# Binding the strand and helices of a DUF4160 protein

A surface that mixes hydrophobic side chains, exposed backbone and charged groups poses a chemical problem: a binder must cover the nonpolar parts while compensating the polar groups for the water they lose. The site considered here, on a bacterial DUF4160 domain-containing protein, was of this kind, with an aromatic-rich strand lying beside helices that carried many charges.

Target sequence: MPVLFYYLGLKFFFYSNDHLPIHVHVSSGEAEARFKVHPVIELIENHGLKPREIKYAEAAIEENREVIIERWNEFFPKQRVQ

The starting design was an 84-residue minibinder that met this site mainly through two helices.

Starting sequence: DEDDEDDEDNEAYNLTPAELEQYRQSMAQNARLNAREIRQAGRDRRARRRAVRHAMRQQAAFQRMYRIAARRLRRRLRRGGLQQ

Predicted complex (target, then binder):
């Protein structure tokens, strides 16, 4: 489980066998959400993150979008591996 | 610079003073994480360069966000002070 970065108590990470579309997991304590990163940033699934935490997560993802995509390609070089 | 970076509609940058302090704590957490990744790259020059580049880009992104949030807070405090 590679951690990408932290922001305002939120942890941003990939699971070790994630699949397309490019997305990031965000956790706060026991709460967790998934955000699609490409082609647009979109909340896919939310299990307990609060509205303010979602706004913070979106801003952090937006400002780090290029780095997140680059890290995804490093961790999952063949996305297409089935 | 308001044209480049200041989106008044984006509440994500309207942080309280306490949240700005938590912001600095997040930057410290990230510095430790990034330092660990650079150490883990070891003598692999390509992996080390990638880890350093990622850390620099990430830090620049969070510093930009911090500057916007701090400017907005200063502006709110100044406007409040001017009105007394």
């Amino acid at each position: 489980m590679p951690v990408l970065f932290y922001y305002l108590g939120l942890k941003f990470f990939f699971y070790s066998n994630d699949h397309l579309p490019i997305h990031v997991h965000v956790s706060s304590g026991e709460a967790e959400a998934r955000f699609k990163v490409h082609p647009v940033i979109e909340l896919i699934e939310n299990h307990g993150l609060k509205p303010r935490e979602i706004k913070y997560a979106e801003a952090a993802i937006e400002e780090n979008r290029e780095v997140i995509i680059e890290r995804w390609n490093e961790f999952f070089p063949k996305q297409r591996v089935q | 610079d308001e044209d480049d970076e200041d989106d008044e509609d984006n509440e994500a940058y309207n942080l309280t003073p306490a949240e700005l302090e938590q912001y600095r704590q997040s930057m410290a957490q990230n510095a430790r994480l990034n330092a660990r990744e650079i150490r883990q790259a070891g003598r692999d020059r390509r992996a080390r360069r990638r880890a350093v580049r990622h850390a620099m880009r990430q830090q620049a992104a969070f510093q930009r966000m911090y500057r916007i949030a701090a400017r907005r807070l200063r502006r709110r405090l100044r406007r409040g002070g001017l009105q007394q």

All structures and outcomes described here were computed, and no measurement of affinity supported them. Each design made one substitution in the current lead, meaning the best binder up to that point.

## The strand edge and the amino terminus

The first design made N30->M in binder helix 1, where the asparagine lay against target F5 and Y6 and hydrogen-bonded to the Y6 backbone. This substitution was predicted to yield a far looser binder. Methionine retained only the contact with F5. Its side chain had no amide to pair with the strand backbone, which probably accounted for much of the loss, and N30 stayed.

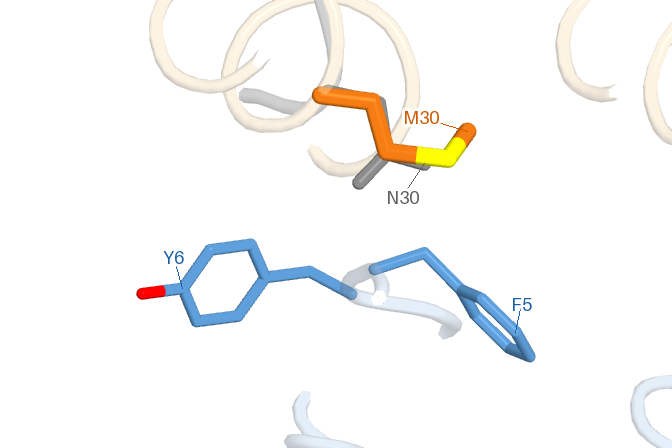
Binder N30->M beside target F5 and Y6, with the old side chain in gray, the new one in orange and target residues in blue. These views use one predicted model apiece and draw its polar contacts as dashes; the text counts only contacts that most of the models share.

E2->D shortened an acidic side chain in the binder's amino-terminal loop that had no lasting contact with the target. The computed outcome was a binder likely on par with the current lead. Aspartate found no partner either, and it was not adopted.

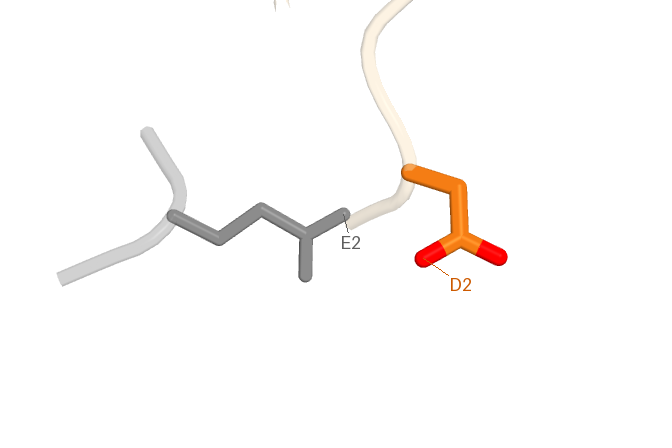
Binder E2->D, with the old binder laid onto the new pose and no target residue near enough to draw.

## The helical face, the strand's end and the binder's tail

R57->M replaced an arginine in binder helix 2 that rested on target V67 and formed a salt bridge with target E70. The mutant was expected to bind more avidly, and it became the current lead. M57 gave up the salt bridge but lay against both E66 and V67 of the target. Elsewhere, binder Y23 lost contact with target L8, and binder H54 lost its hydrogen bond to target E74. Nonpolar packing here may have been worth more than an ion pair competing with water.

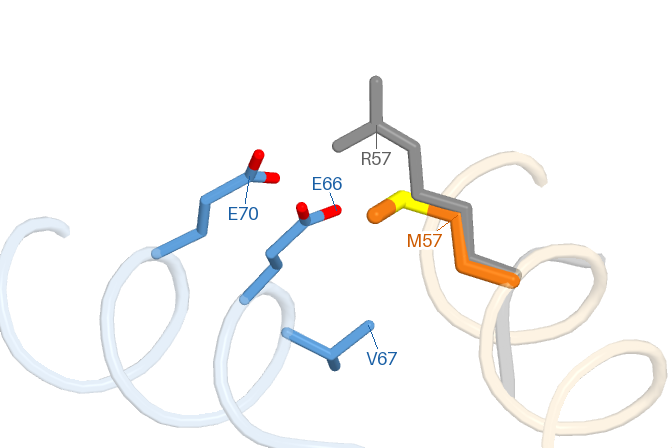
Binder R57->M with target E66, V67 and E70.

Q83->K added a positive charge in the binder's carboxy-terminal tail, where glutamine had no persistent target partner. The model expected binding to hold. Lysine likewise stayed out of the interface, and the current lead was unchanged.

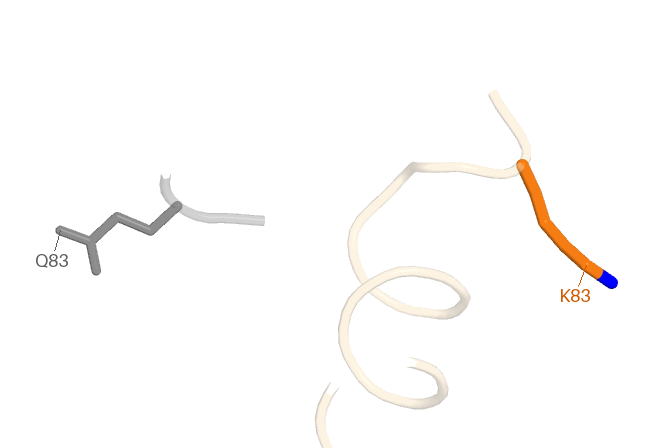
Binder Q83->K, with the old binder superimposed on the new pose and no target residue within drawing range.

M57->H put a polar ring in place of the binder methionine that touched target E66 and V67. It was predicted to yield a looser binder and was set aside. Histidine kept V67 but lost E66, although binder Y23 gained contact with target L8 and binder F62 with target N64. The rigid ring probably fitted this surface less well than a flexible aliphatic chain.

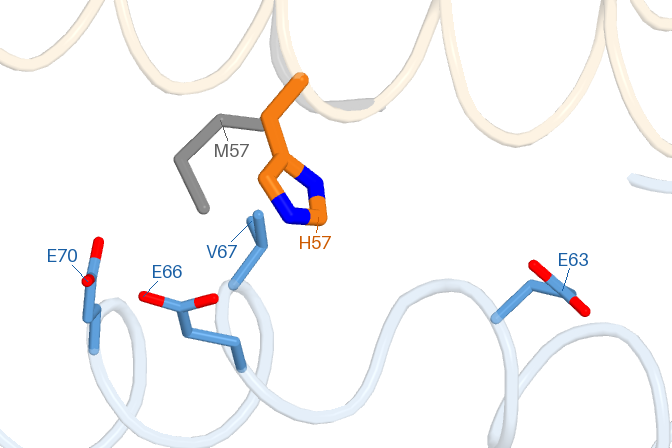
Binder M57->H with target E63, E66, V67 and E70.

S26->I altered a serine in binder helix 1 that touched target Y7 and hydrogen-bonded to the backbone of target L8, just past the strand. Predicted binding was about level with the current lead, which kept its serine. Isoleucine lay against Y7 and L8, so added nonpolar contact may have offset the missing hydrogen bond.

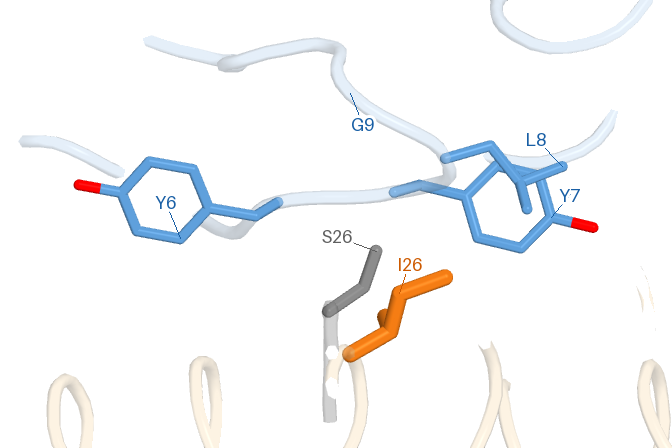
Binder S26->I with target Y6, Y7, L8 and G9.

M57->Y introduced a large aromatic side chain where the binder's methionine spanned target E66 and V67. The mutant was expected to bind less avidly, so M57 remained. Like histidine, tyrosine touched only V67, while binder Y23 and F62 again picked up target L8 and N64, respectively. The shared result suggested that rings suited this position poorly.

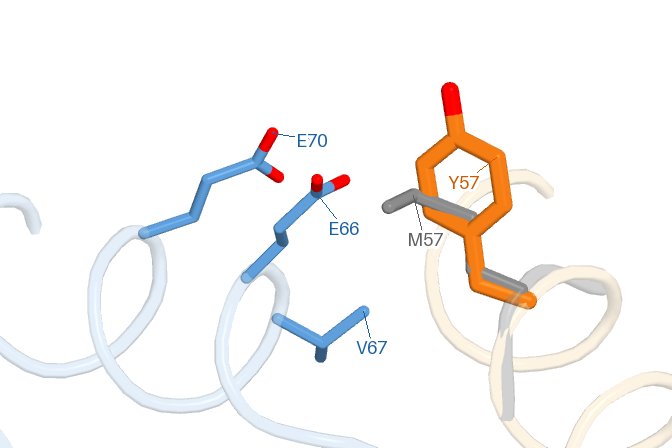
Binder M57->Y with target E66, V67 and E70.

M65->P changed a residue of binder helix 2 that nestled among target Y7, A59, A60 and E63. The model expected binding to fall, and the substitution was dropped. Proline reached only E63. Binder H54 also lost its contact with target V67 and a hydrogen bond to target E70, though binder F62 gained target N64. Both the shorter side chain and proline's tendency to distort helices could have contributed.

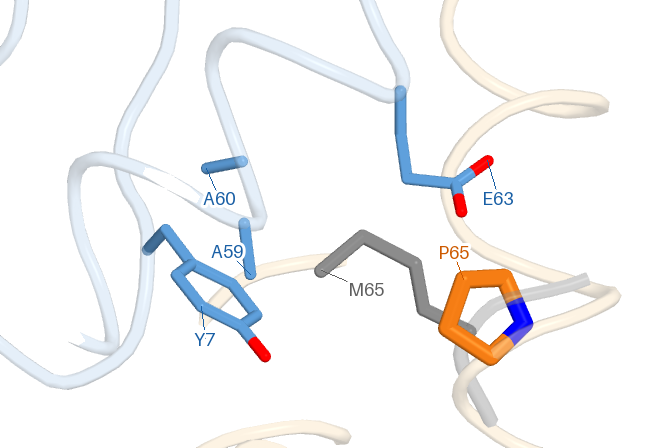
Binder M65->P with target Y7, A59, A60 and E63.

## The aromatic contact at target Y7

Y23->W enlarged a ring in binder helix 1 that leaned on target Y7. It was predicted to yield a binder equivalent to the current lead and was not retained. Tryptophan still met Y7, and binder F62 gained target N64, but the larger ring found no additional partner.

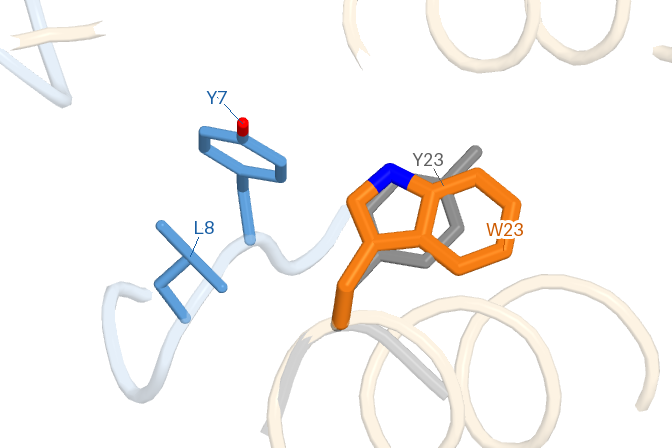
Binder Y23->W with target Y7 and L8.

Y23->F removed the hydroxyl from the same binder tyrosine beside target Y7. The computed outcome was a likely tighter binder, and this design, carrying both F23 and M57, became the current lead. Phenylalanine kept the Y7 contact, and binder F62 gained target N64, as it had in designs that brought no benefit. The contacts therefore did not explain the improvement, although a ring without a polar group may have been easier to bury.

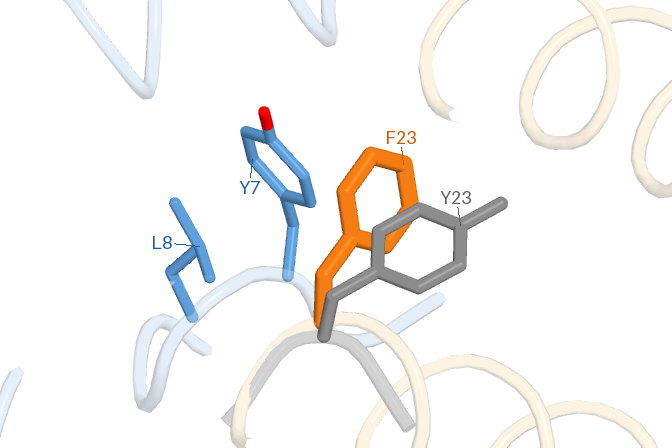
Binder Y23->F with target Y7 and L8.

## Where the target's helices meet its strand

A61->S added a hydroxyl to an alanine of binder helix 2 that touched target E63. The mutant was expected to bind much as the current lead did, and A61 stayed. Serine preserved the contact and hydrogen-bonded to the E63 backbone, a bond that perhaps only repaid the cost of taking the hydroxyl out of water.

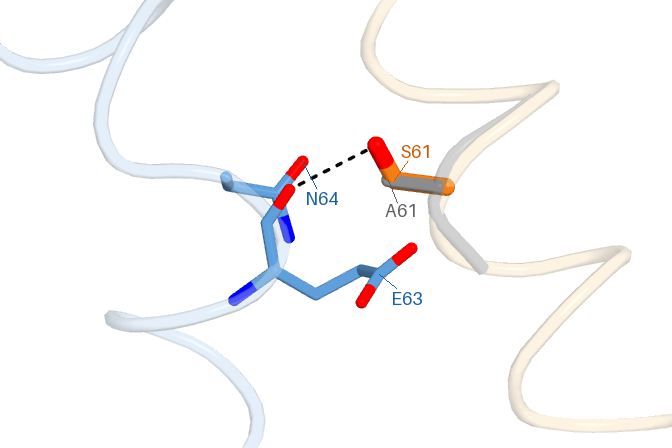
Binder A61->S with target E63 and N64.

M57->L placed a branched aliphatic chain where binder M57 met target E66 and V67. The model expected binding to hold, and methionine was kept. Leucine touched only V67, just as histidine and tyrosine had. Loss of the E66 contact alone was thus unlikely to explain their weaker predicted binding, and aliphatic character seemed to matter more.

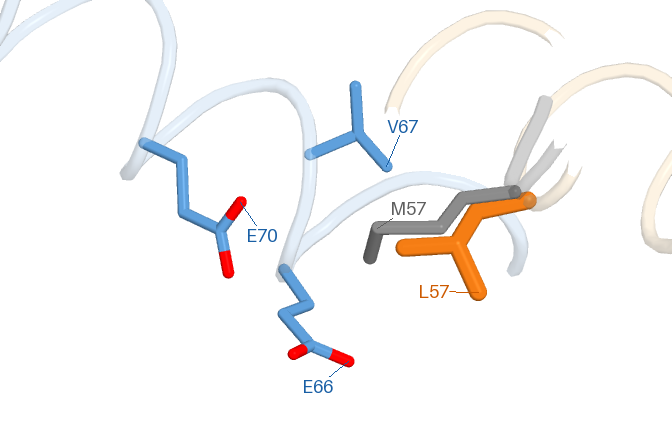
Binder M57->L with target E66, V67 and E70.

Q58->M removed an amide in binder helix 2 that hydrogen-bonded to the backbone of target L4. It was predicted to yield an equivalent binder and was not carried forward. Methionine settled against target F5 and V67, apparently trading the hydrogen bond for packing of similar value.

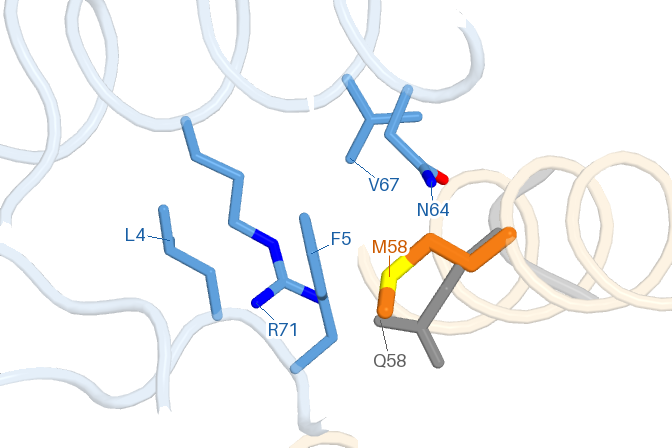
Binder Q58->M with target L4, F5, N64, V67 and R71.

Q58->E exchanged the same binder amide, the partner of target L4, for a carboxylate. The modelled binder was again likely on par with the current lead, which stood. Glutamate lost the backbone bond and touched target F5. Taken with the methionine result, this suggested that the bond was dispensable.

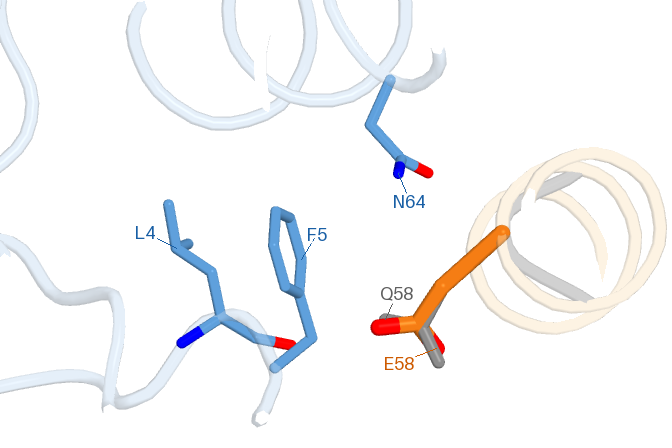
Binder Q58->E with target L4, F5 and N64.

F62->V shrank a residue of binder helix 2 whose ring bridged target F5 and Y7 on the strand and target A60 and N64 on the helical side. The mutant was expected to bind far less avidly and was rejected. Valine made no lasting target contact, and binder H54 lost its hydrogen bond to target E70. The short side chain probably left a central hollow unfilled.

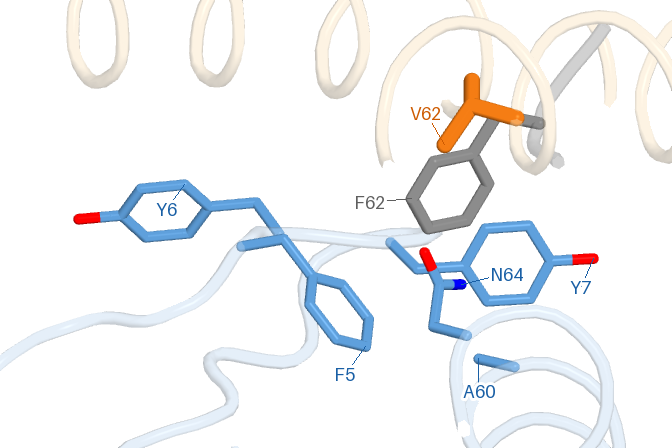
Binder F62->V with target F5, Y6, Y7, A60 and N64.

F62->L put leucine in place of the same binder ring among target F5, Y7, A60 and N64. The model expected binding to fall, though less steeply than with valine, and F62 remained. Leucine only grazed Y7 and N64. The order of phenylalanine, leucine and valine suggested a need for reach and bulk, and possibly for a flat aromatic face.

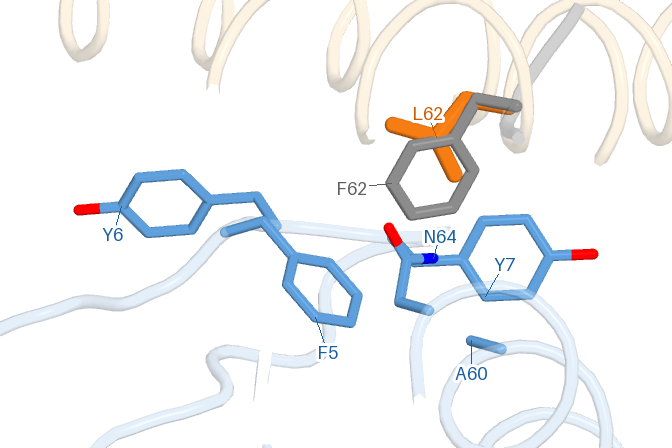
Binder F62->L with target F5, Y6, Y7, A60 and N64.

## The strand edge and the rim

N30->L substituted a nonpolar residue of similar size for the binder asparagine that touched target F5 and Y6 and bonded to the Y6 backbone. It was predicted to yield a looser binder, so N30 was kept. Leucine contacted only F5, while binder Q58 gained target V67. Both hydrophobic replacements had lost the hold on Y6, which pointed to the amide as the important feature.

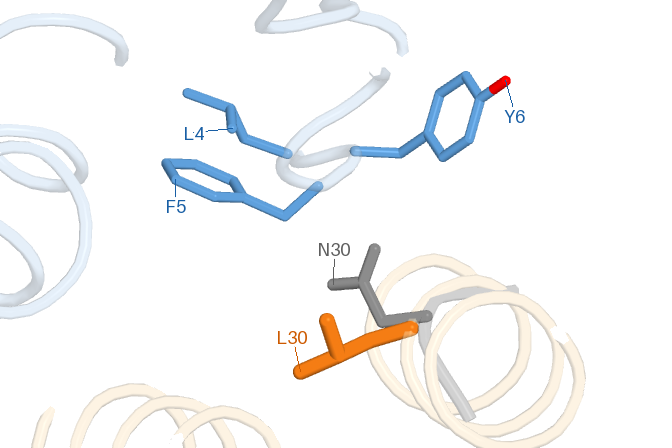
Binder N30->L with target L4, F5 and Y6.

Q22->M changed a glutamine in binder helix 1 that, in the current lead, rested against target L8. The prediction was a binder of likely similar strength, and glutamine stayed. Methionine made the same contact, which seemed to need no particular end group.

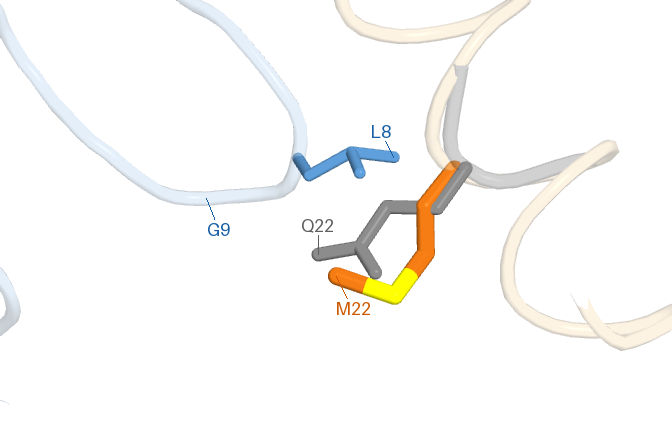
Binder Q22->M with target L8 and G9.

A12->Q lengthened a binder loop residue that only brushed target K55, Y56 and A59. The mutant was expected to bind about as well as the current lead and was not adopted. Glutamine lay against A59, but this peripheral contact apparently added little.

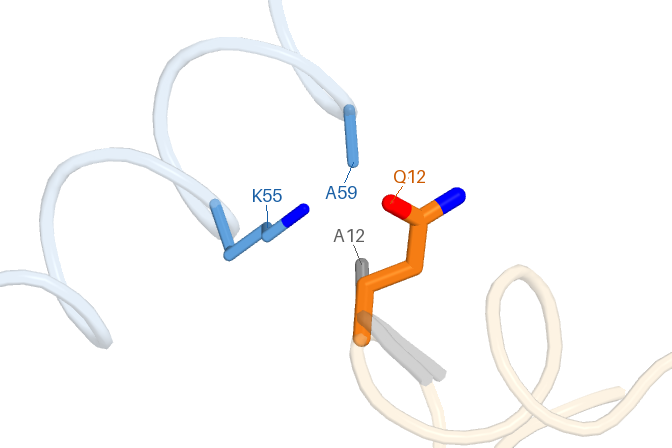
Binder A12->Q with target K55 and A59.

## The whole interface

The best design carried R57->M and Y23->F and was predicted to bind far better than the starting design, with a confidently modelled interface.

Final sequence: DEDDEDDEDNEAYNLTPAELEQFRQSMAQNARLNAREIRQAGRDRRARRRAVRHAMMQQAAFQRMYRIAARRLRRRLRRGGLQQ

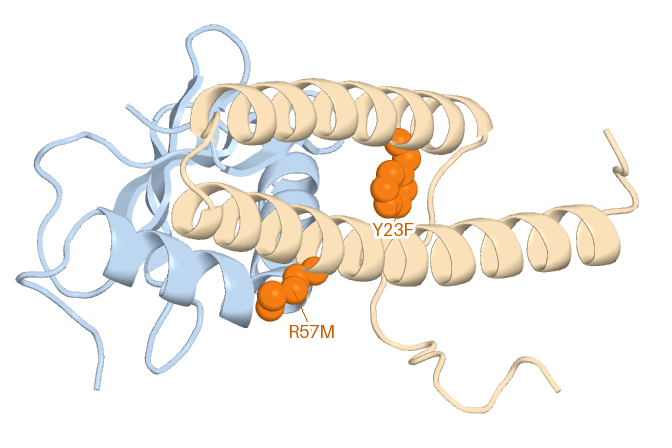
The final complex, with the target in pale blue, the binder in pale orange and the substituted binder side chains F23 and M57 as orange spheres.

The predictions favored a binder anchored by an amide at position 30, paired with the backbone of target Y6, and by a large aromatic ring at position 62, between the target's strand and helices. They also favored phenylalanine at position 23 against target Y7, and methionine or leucine at position 57 over target V67. Binder M65 appeared to extend this core, although it was compared only with proline. Around the core, binder E11, E19, E37, R50, R53 and R64 formed salt bridges whose worth was not tested.

Binder positions 2, 12, 22, 26, 58, 61 and 83 tolerated the substitutions tried, without predicted gain. The changes to avoid, according to the predictions, were hydrophobic replacements for N30, smaller aliphatic side chains at position 62, proline at position 65, and rings or a return to arginine at position 57.